# Shaping a minibinder for a Microscilla STAS/SEC14 protein

The starting design is a 67-residue minibinder that lays two helices against a STAS/SEC14 domain-containing protein from Microscilla. Every structure and binding effect described here is a computational prediction, not a measurement.

Target, possibly one domain of the protein: MVELEYKSDFLEVSYDSENSWIISKWTSSTQHLTVDQYRPEILALAKVFRDHHPFVGSLSLTQDFNFIVDPELQDWVTQQFNDYLPPKSAMVVAAEFISQLSIEQTVQNMETALKYFDNEPEAREWLLGKETKVSKS

Starting binder: METEEERRERRRKRYRENKPEVFEEAEKLYEQLKEALKAAKSEKEVRRAKQYYNILLFALMFFLLAS

In silico complex, binder last:
Amino acid sequence: MVELEYKSDFLEVSYDSENSWIISKWTSSTQHLTVDQYRPEILALAKVFRDHHPFVGSLSLTQDFNFIVDPELQDWVTQQFNDYLPPKSAMVVAAEFISQLSIEQTVQNMETALKYFDNEPEAREWLLGKETKVSKS
Amino acid sequence: METEEERRERRRKRYRENKPEVFEEAEKLYEQLKEALKAAKSEKEVRRAKQYYNILLFALMFFLLAS
């Protein structure tokens, strides 16, 4: 069962109760964002993370995300999600960027993992714990 | 055996200890983005530069959240 948790011109957030996933989609309207408009979107997303914690996974659809987040703003963003991360976070990006990445697509420690994908089906398979194609660097 | 409060304290300590080094690298990525934007000759190249930067920056700073 997937239920809508938050929707704006910039961001749509849903909760999949069967899988215990938070699914977020950033829209192309993000190209017109200001910092003052971005902060409320992050706070809304963080509230969904907090309200469902502990949950199993995060699926972020960022193919259309087009807003520059400087380092200080990114630090503020990461602080809003502190203590509420799921074990697995999958980010779907435009395919052209996966072929250009020269770094490991997975960042992890003992408790959490972040992995990049160029398509939603593979991201979903990974969140389900299925074996996925290993990216070469 | 780690409680949630102990986990939060460990992450806060790691954050404080690693933040200067991580921010130095993040600022380098941001300067690289600014140079890439100056060199960009199309809206496609601008979008590419922004997306690449955002991917790298988020991955770098995810280290501070991961515990």

Helix 1 forms salt bridges with target D75, D83 and E111 and covers target P71. Helix 2 hydrogen-bonds to the target's Q63–V69 loop and meets a hydrophobic surface that includes target M91, F97 and L114.

Each variant is built on the reference, the best design so far, and its mutations are kept only if it becomes the new reference. Residues belong to the binder unless marked as the target's.

## The target loop and its surroundings

Do F23L and K50I improve recognition of the target?

Result: Yes, predicted recognition improves, and this becomes the reference. I50 keeps the lysine's contact with target I68 and adds target N66, while L23 largely withdraws from target P71 and E72. Isoleucine plausibly suits its nonpolar neighbor, but neither mutation is tested alone.

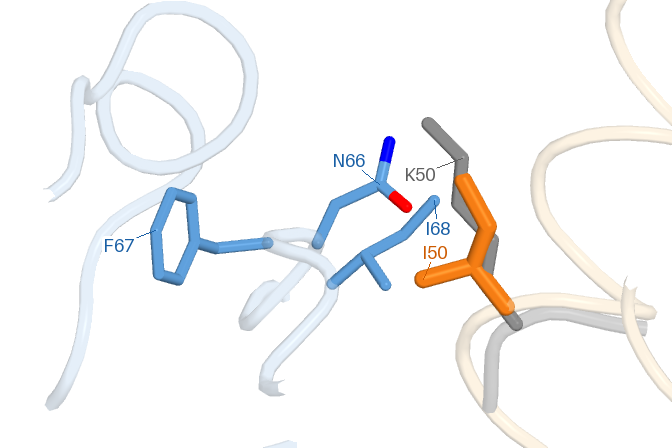
K50I beside target N66, F67 and I68, with the old side chain gray, the new one orange and target residues blue. Only one of the repeated predictions is pictured each time, with dashes for its possible hydrogen bonds; the text counts only contacts that most of the models share.

What happens to binding with R11Q, Y53W, N54V and L65N?

Result: It likely drops sharply. Q11 loses a salt bridge to target E111, V54 cannot make the asparagine's hydrogen bond to the target F67 backbone, and N65 leaves target T78 and N82. W53 preserves the tyrosine's contacts, making it a less obvious culprit.

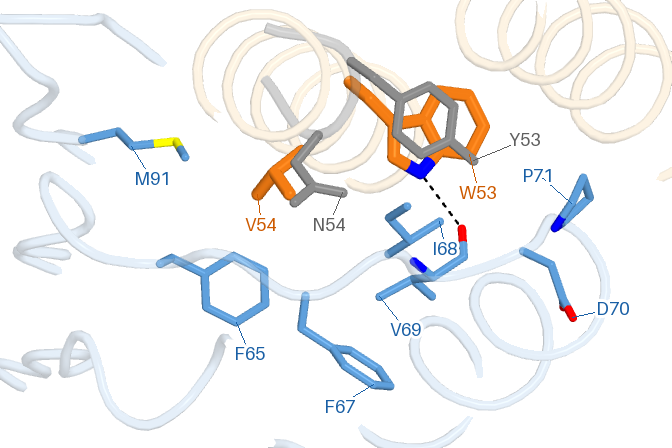
Y53W and N54V along target F65 and F67–P71.

If the reference acquires Y53L and L65V, which way does binding move?

Result: Far downward, most likely. L53 lacks the hydroxyl to bond with the target V69 backbone, whereas V65 keeps the leucine's partners. That lost bond may matter, although hydrogen bonds from Y15 and A59 also disappear.

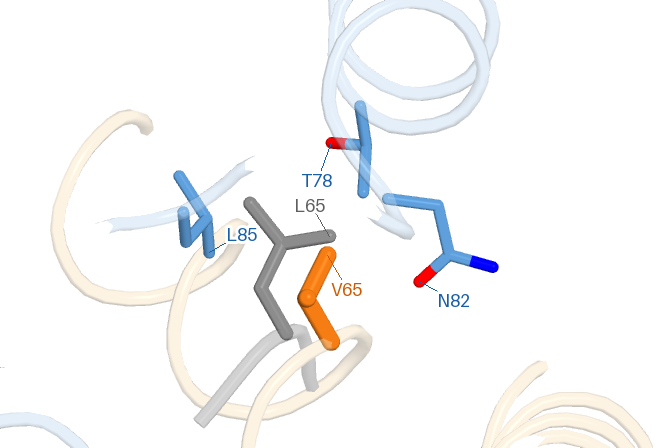
L65V beside target T78, N82 and L85.

Are E27S, Y30N, F62N and S67E together a help, a hindrance or neither?

Result: A predicted hindrance. S27 only grazes target P71, N30 loses target D70, and N62 gives up target T112, A113 and L114. E67 merely brushes target M110. Reduced packing across several sites is a plausible cause.

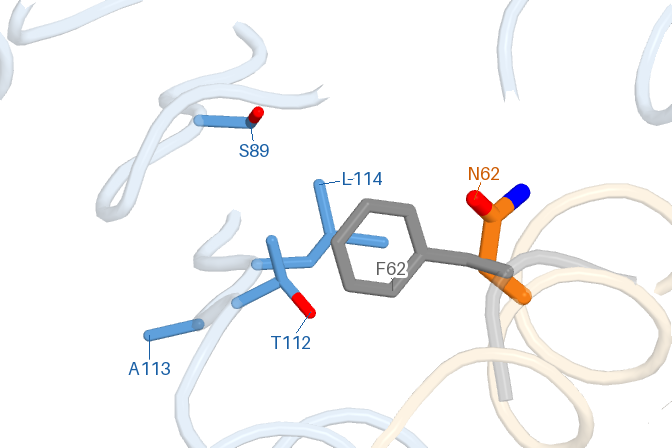
F62N near target S89, T112, A113 and L114.

## The acidic patches and the central interface

Do R8I and L23G make the association less stable?

Result: Yes, the modelled association weakens. I8 retains little of the arginine's contact with target D83, and G23 loses a light touch on target P71 and D75. Removing positive charge near an aspartate may hurt, as may placing flexible glycine in a helix.

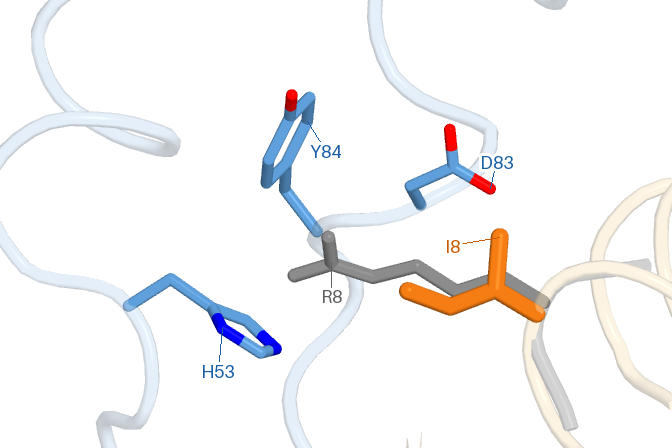
R8I near target H53, D83 and Y84.

Do R11M, R12Y, K19E and L57P improve recognition?

Result: No, predicted recognition is far worse. The original residues form salt bridges with target E111, D83 and D75 and rest against target Q74, respectively. The variant cannot be placed reliably, so its contacts are unknown. Lost charge pairing and a helix-breaking proline are both suspects.

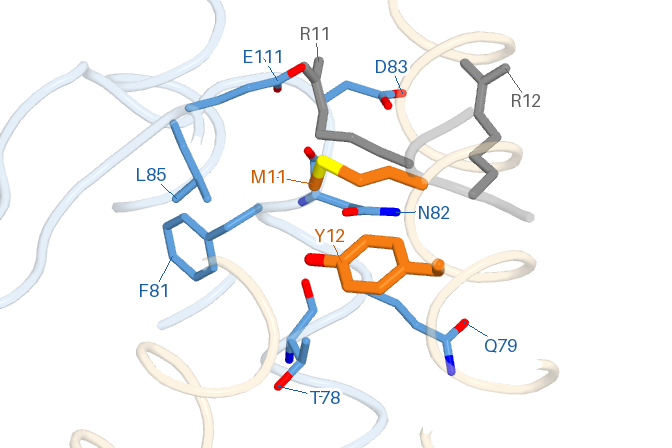
R11M and R12Y laid onto the reference's pose, near target N82, D83 and E111.

What happens to binding in the I50L, L57H variant?

Result: It likely falls steeply. L50 keeps target N66 and I68, while H57 keeps target Q74 and adds a hydrogen bond to the target V69 backbone. Y52 loses target F97, but the contacts do not explain so large a drop.

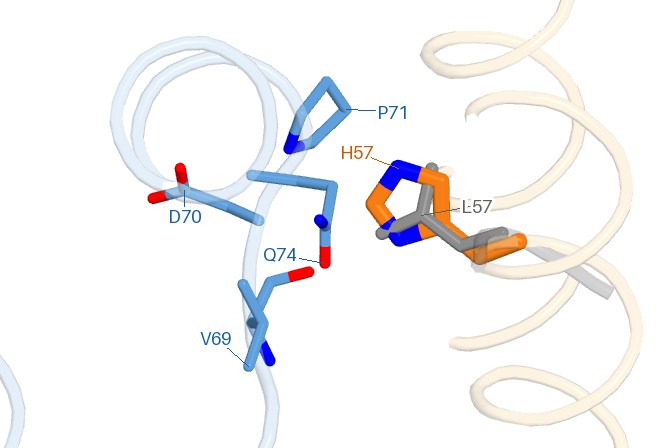
L57H beside target V69, D70, P71 and Q74.

Suppose the reference gains E27R and N54D: where does binding go?

Result: Upward, most likely, making this the reference. R27 still covers target P71 and adds a salt bridge to target E72, plausibly replacing repulsion with attraction. D54 shifts its hydrogen bond along the target backbone from F67 to V69.

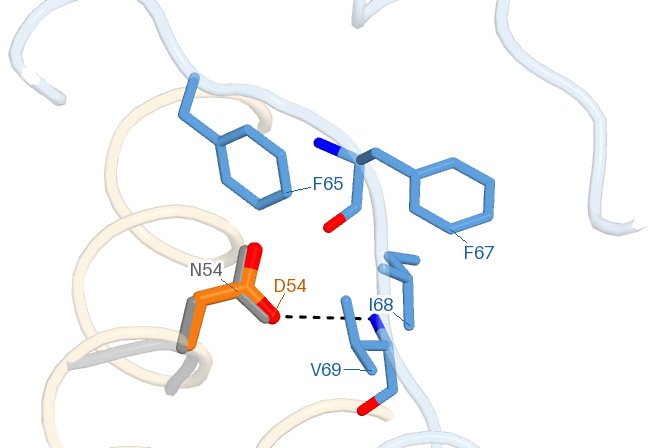
N54D beside target F65, F67, I68 and V69.

What is the verdict on E4G with R48M: help, hindrance or neither?

Result: A hindrance, by prediction. G4 loses target H53, and R8 loses a hydrogen bond to the target D83 backbone. M48 keeps target F97 and adds target E96, so the cost may lie at the start of helix 1.

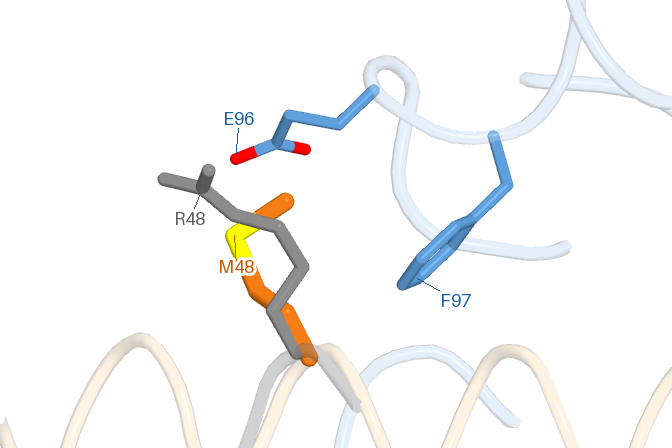
R48M beside target E96 and F97.

## The target's Q74–T78 face and hydrophobic surface

Do K19R, L57S and M61W destabilize the association?

Result: No, it is predicted to become more stable, and the variant becomes the reference. R19 preserves the salt bridge to target D75. S57 pulls back from target Q74, while W61 keeps target Q74 and D75 and extends to T78. The small serine may make room for tryptophan's broad ring.

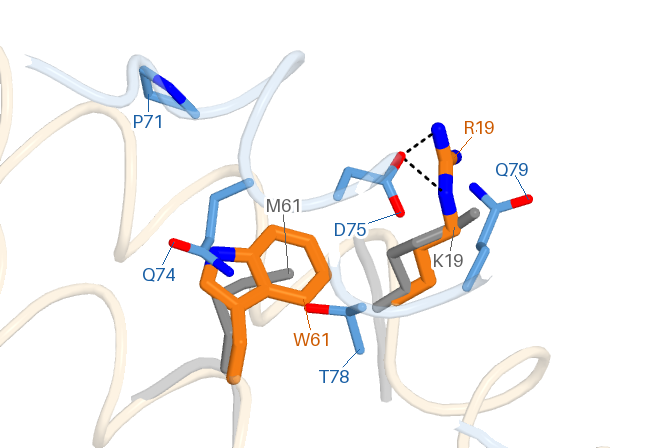
M61W and K19R near target Q74, D75 and T78.

Do A26T, D54N, I55L and A59S confer better recognition?

Result: Yes, computed recognition improves, and all four enter the reference. N54 bonds to the target backbone at F67 as well as V69, and S59 replaces simple packing on target Y116 with a hydrogen bond. T26 stays on target P71; L55 leaves target Y116 but retains V93, F97 and L101. The new bonds, including one between the backbones of A66 and target E111, may explain the gain.

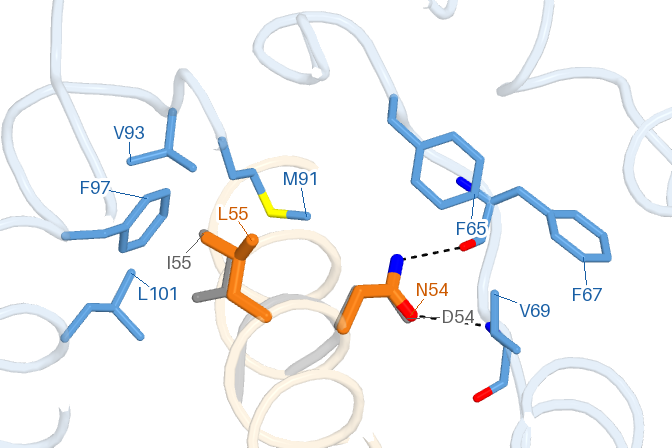
I55L and D54N among target F67, V69, V93, F97 and L101.

How does binding respond to Y30H, Y52E and W61F?

Result: It likely goes down. H30 loses target D70 and E52 loses target Q100. F61 reaches the same residues as tryptophan with a smaller ring, so thinner aromatic packing may be responsible.

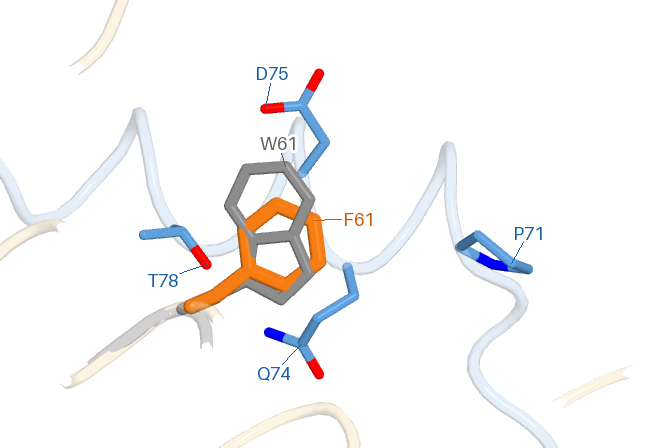
W61F beside target Q74, D75 and T78.

If L55I and F62S are introduced, which direction does binding take?

Result: Probably neither; it stays about level, and the reference stands. I55 regains target Y116, while S62 loses target S89, T112 and A113 and only skims L114. Either the changes offset each other or F62 matters less than its contacts suggest.

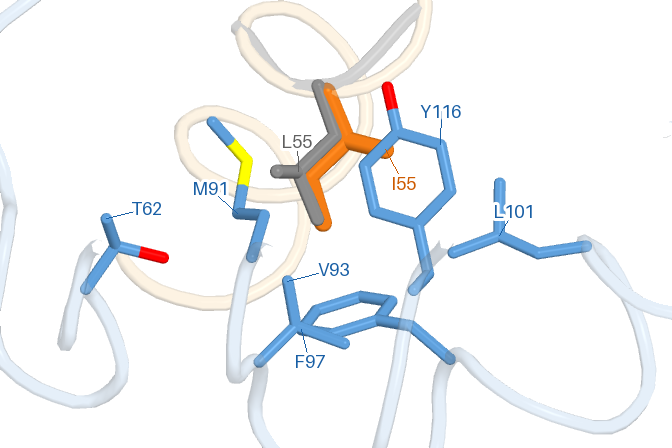
L55I among target V93, F97, L101 and Y116.

Do R27E and W61Y help, hinder or do neither?

Result: They are expected to hinder binding. E27 forfeits the salt bridge to target E72, while Y61 keeps the tryptophan's partners. The charge reversal is the more visible explanation, though the smaller ring may contribute.

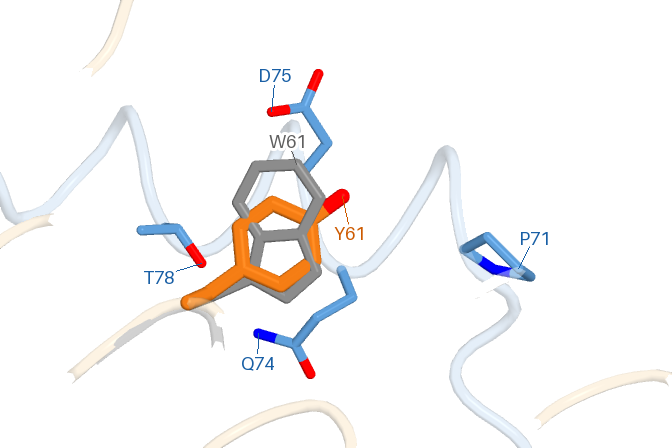
W61Y against target Q74, D75 and T78.

## Contacts across both helices

Is the association less stable with Y15N and R47S?

Result: Yes, predicted stability falls. Y15 hydrogen-bonds to target D75 and Q79 and lies against T78, whereas the shorter N15 makes no lasting contact. S47 trades packing on target N66 for a hydrogen bond, apparently too little to compensate.

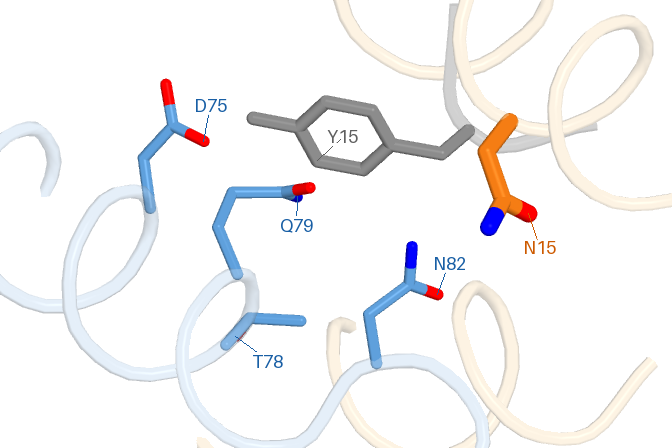
Y15N near target D75, T78, Q79 and N82.

Does recognition improve with R8E and W61Q?

Result: No, it is predicted to worsen. E8 leaves target D83, plausibly through repulsion, and R10 loses its salt bridge to target E111. Q61 gains a hydrogen bond to target T78 but loses contact with target D75.

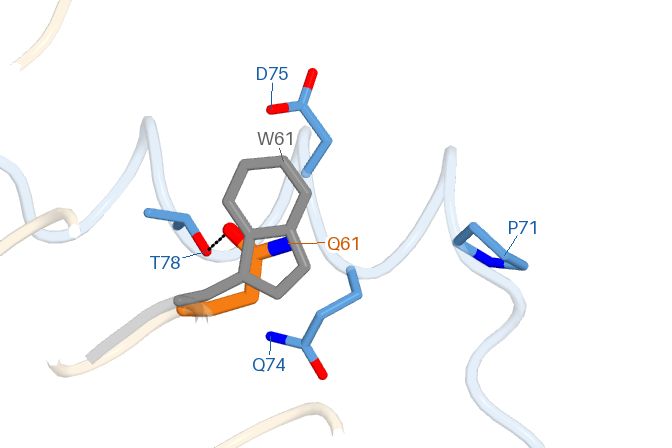
W61Q beside target Q74, D75 and T78.

What happens to binding with R8E, R27Y, R48K and F58L?

Result: It likely declines. E8 puts negative charge beside target D83, and Y27 exchanges the salt bridge to target E72 for a hydrogen bond. L58 keeps target M91 but loses L114, while K48 stays on target F97. Both charge pairing and packing may suffer.

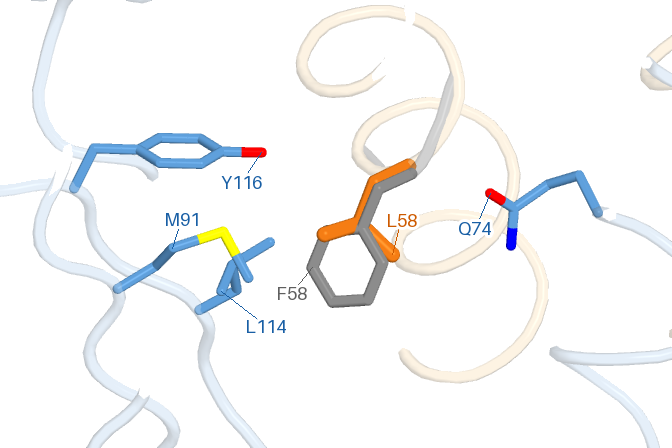
F58L near target M91, L114 and Y116.

## The whole interface

The best design carries K19R, F23L, A26T, E27R, K50I, I55L, L57S, A59S and M61W, and is predicted to bind far better than the start.

Final binder: METEEERRERRRKRYRENRPEVLEETRKLYEQLKEALKAAKSEKEVRRAIQYYNLLSFSLWFFLLAS

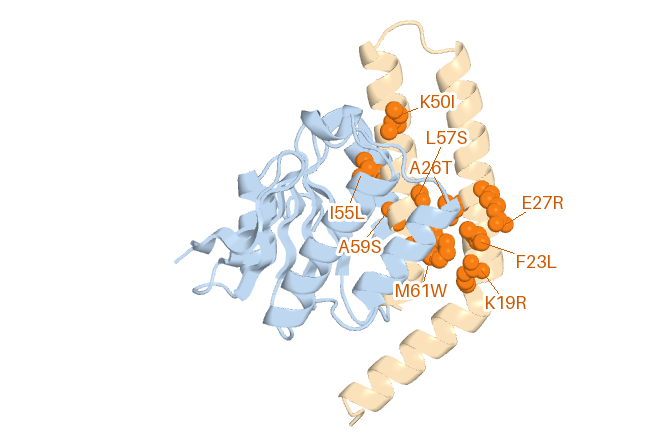
The final complex, with the target pale blue, the binder pale orange and side chains that differ from the start as orange spheres.

Because every variant combines mutations, preferences at single positions are inferences. On helix 1, the predictions favor arginines facing the target's acids: R8 and R12 at target D83, R10 and R11 at target E111, R19 at target D75, and R27 at target E72. Tyrosines at 15 and 30 add reach and packing.

On helix 2, they favor side chains that hydrogen-bond to the target loop's backbone, as Q51, Y53 and N54 do, alongside nonpolar packing from I50, L55, F58 and L65. Tryptophan at 61 fares well with a small residue at 57, and serine at 59 offers target Y116 a hydrogen bond. The need for F62 is less certain.

The predictions disfavor acids at 8, 19 or 27, glycine in helix 1, proline or histidine at 57, and purely nonpolar side chains at 53 or 54.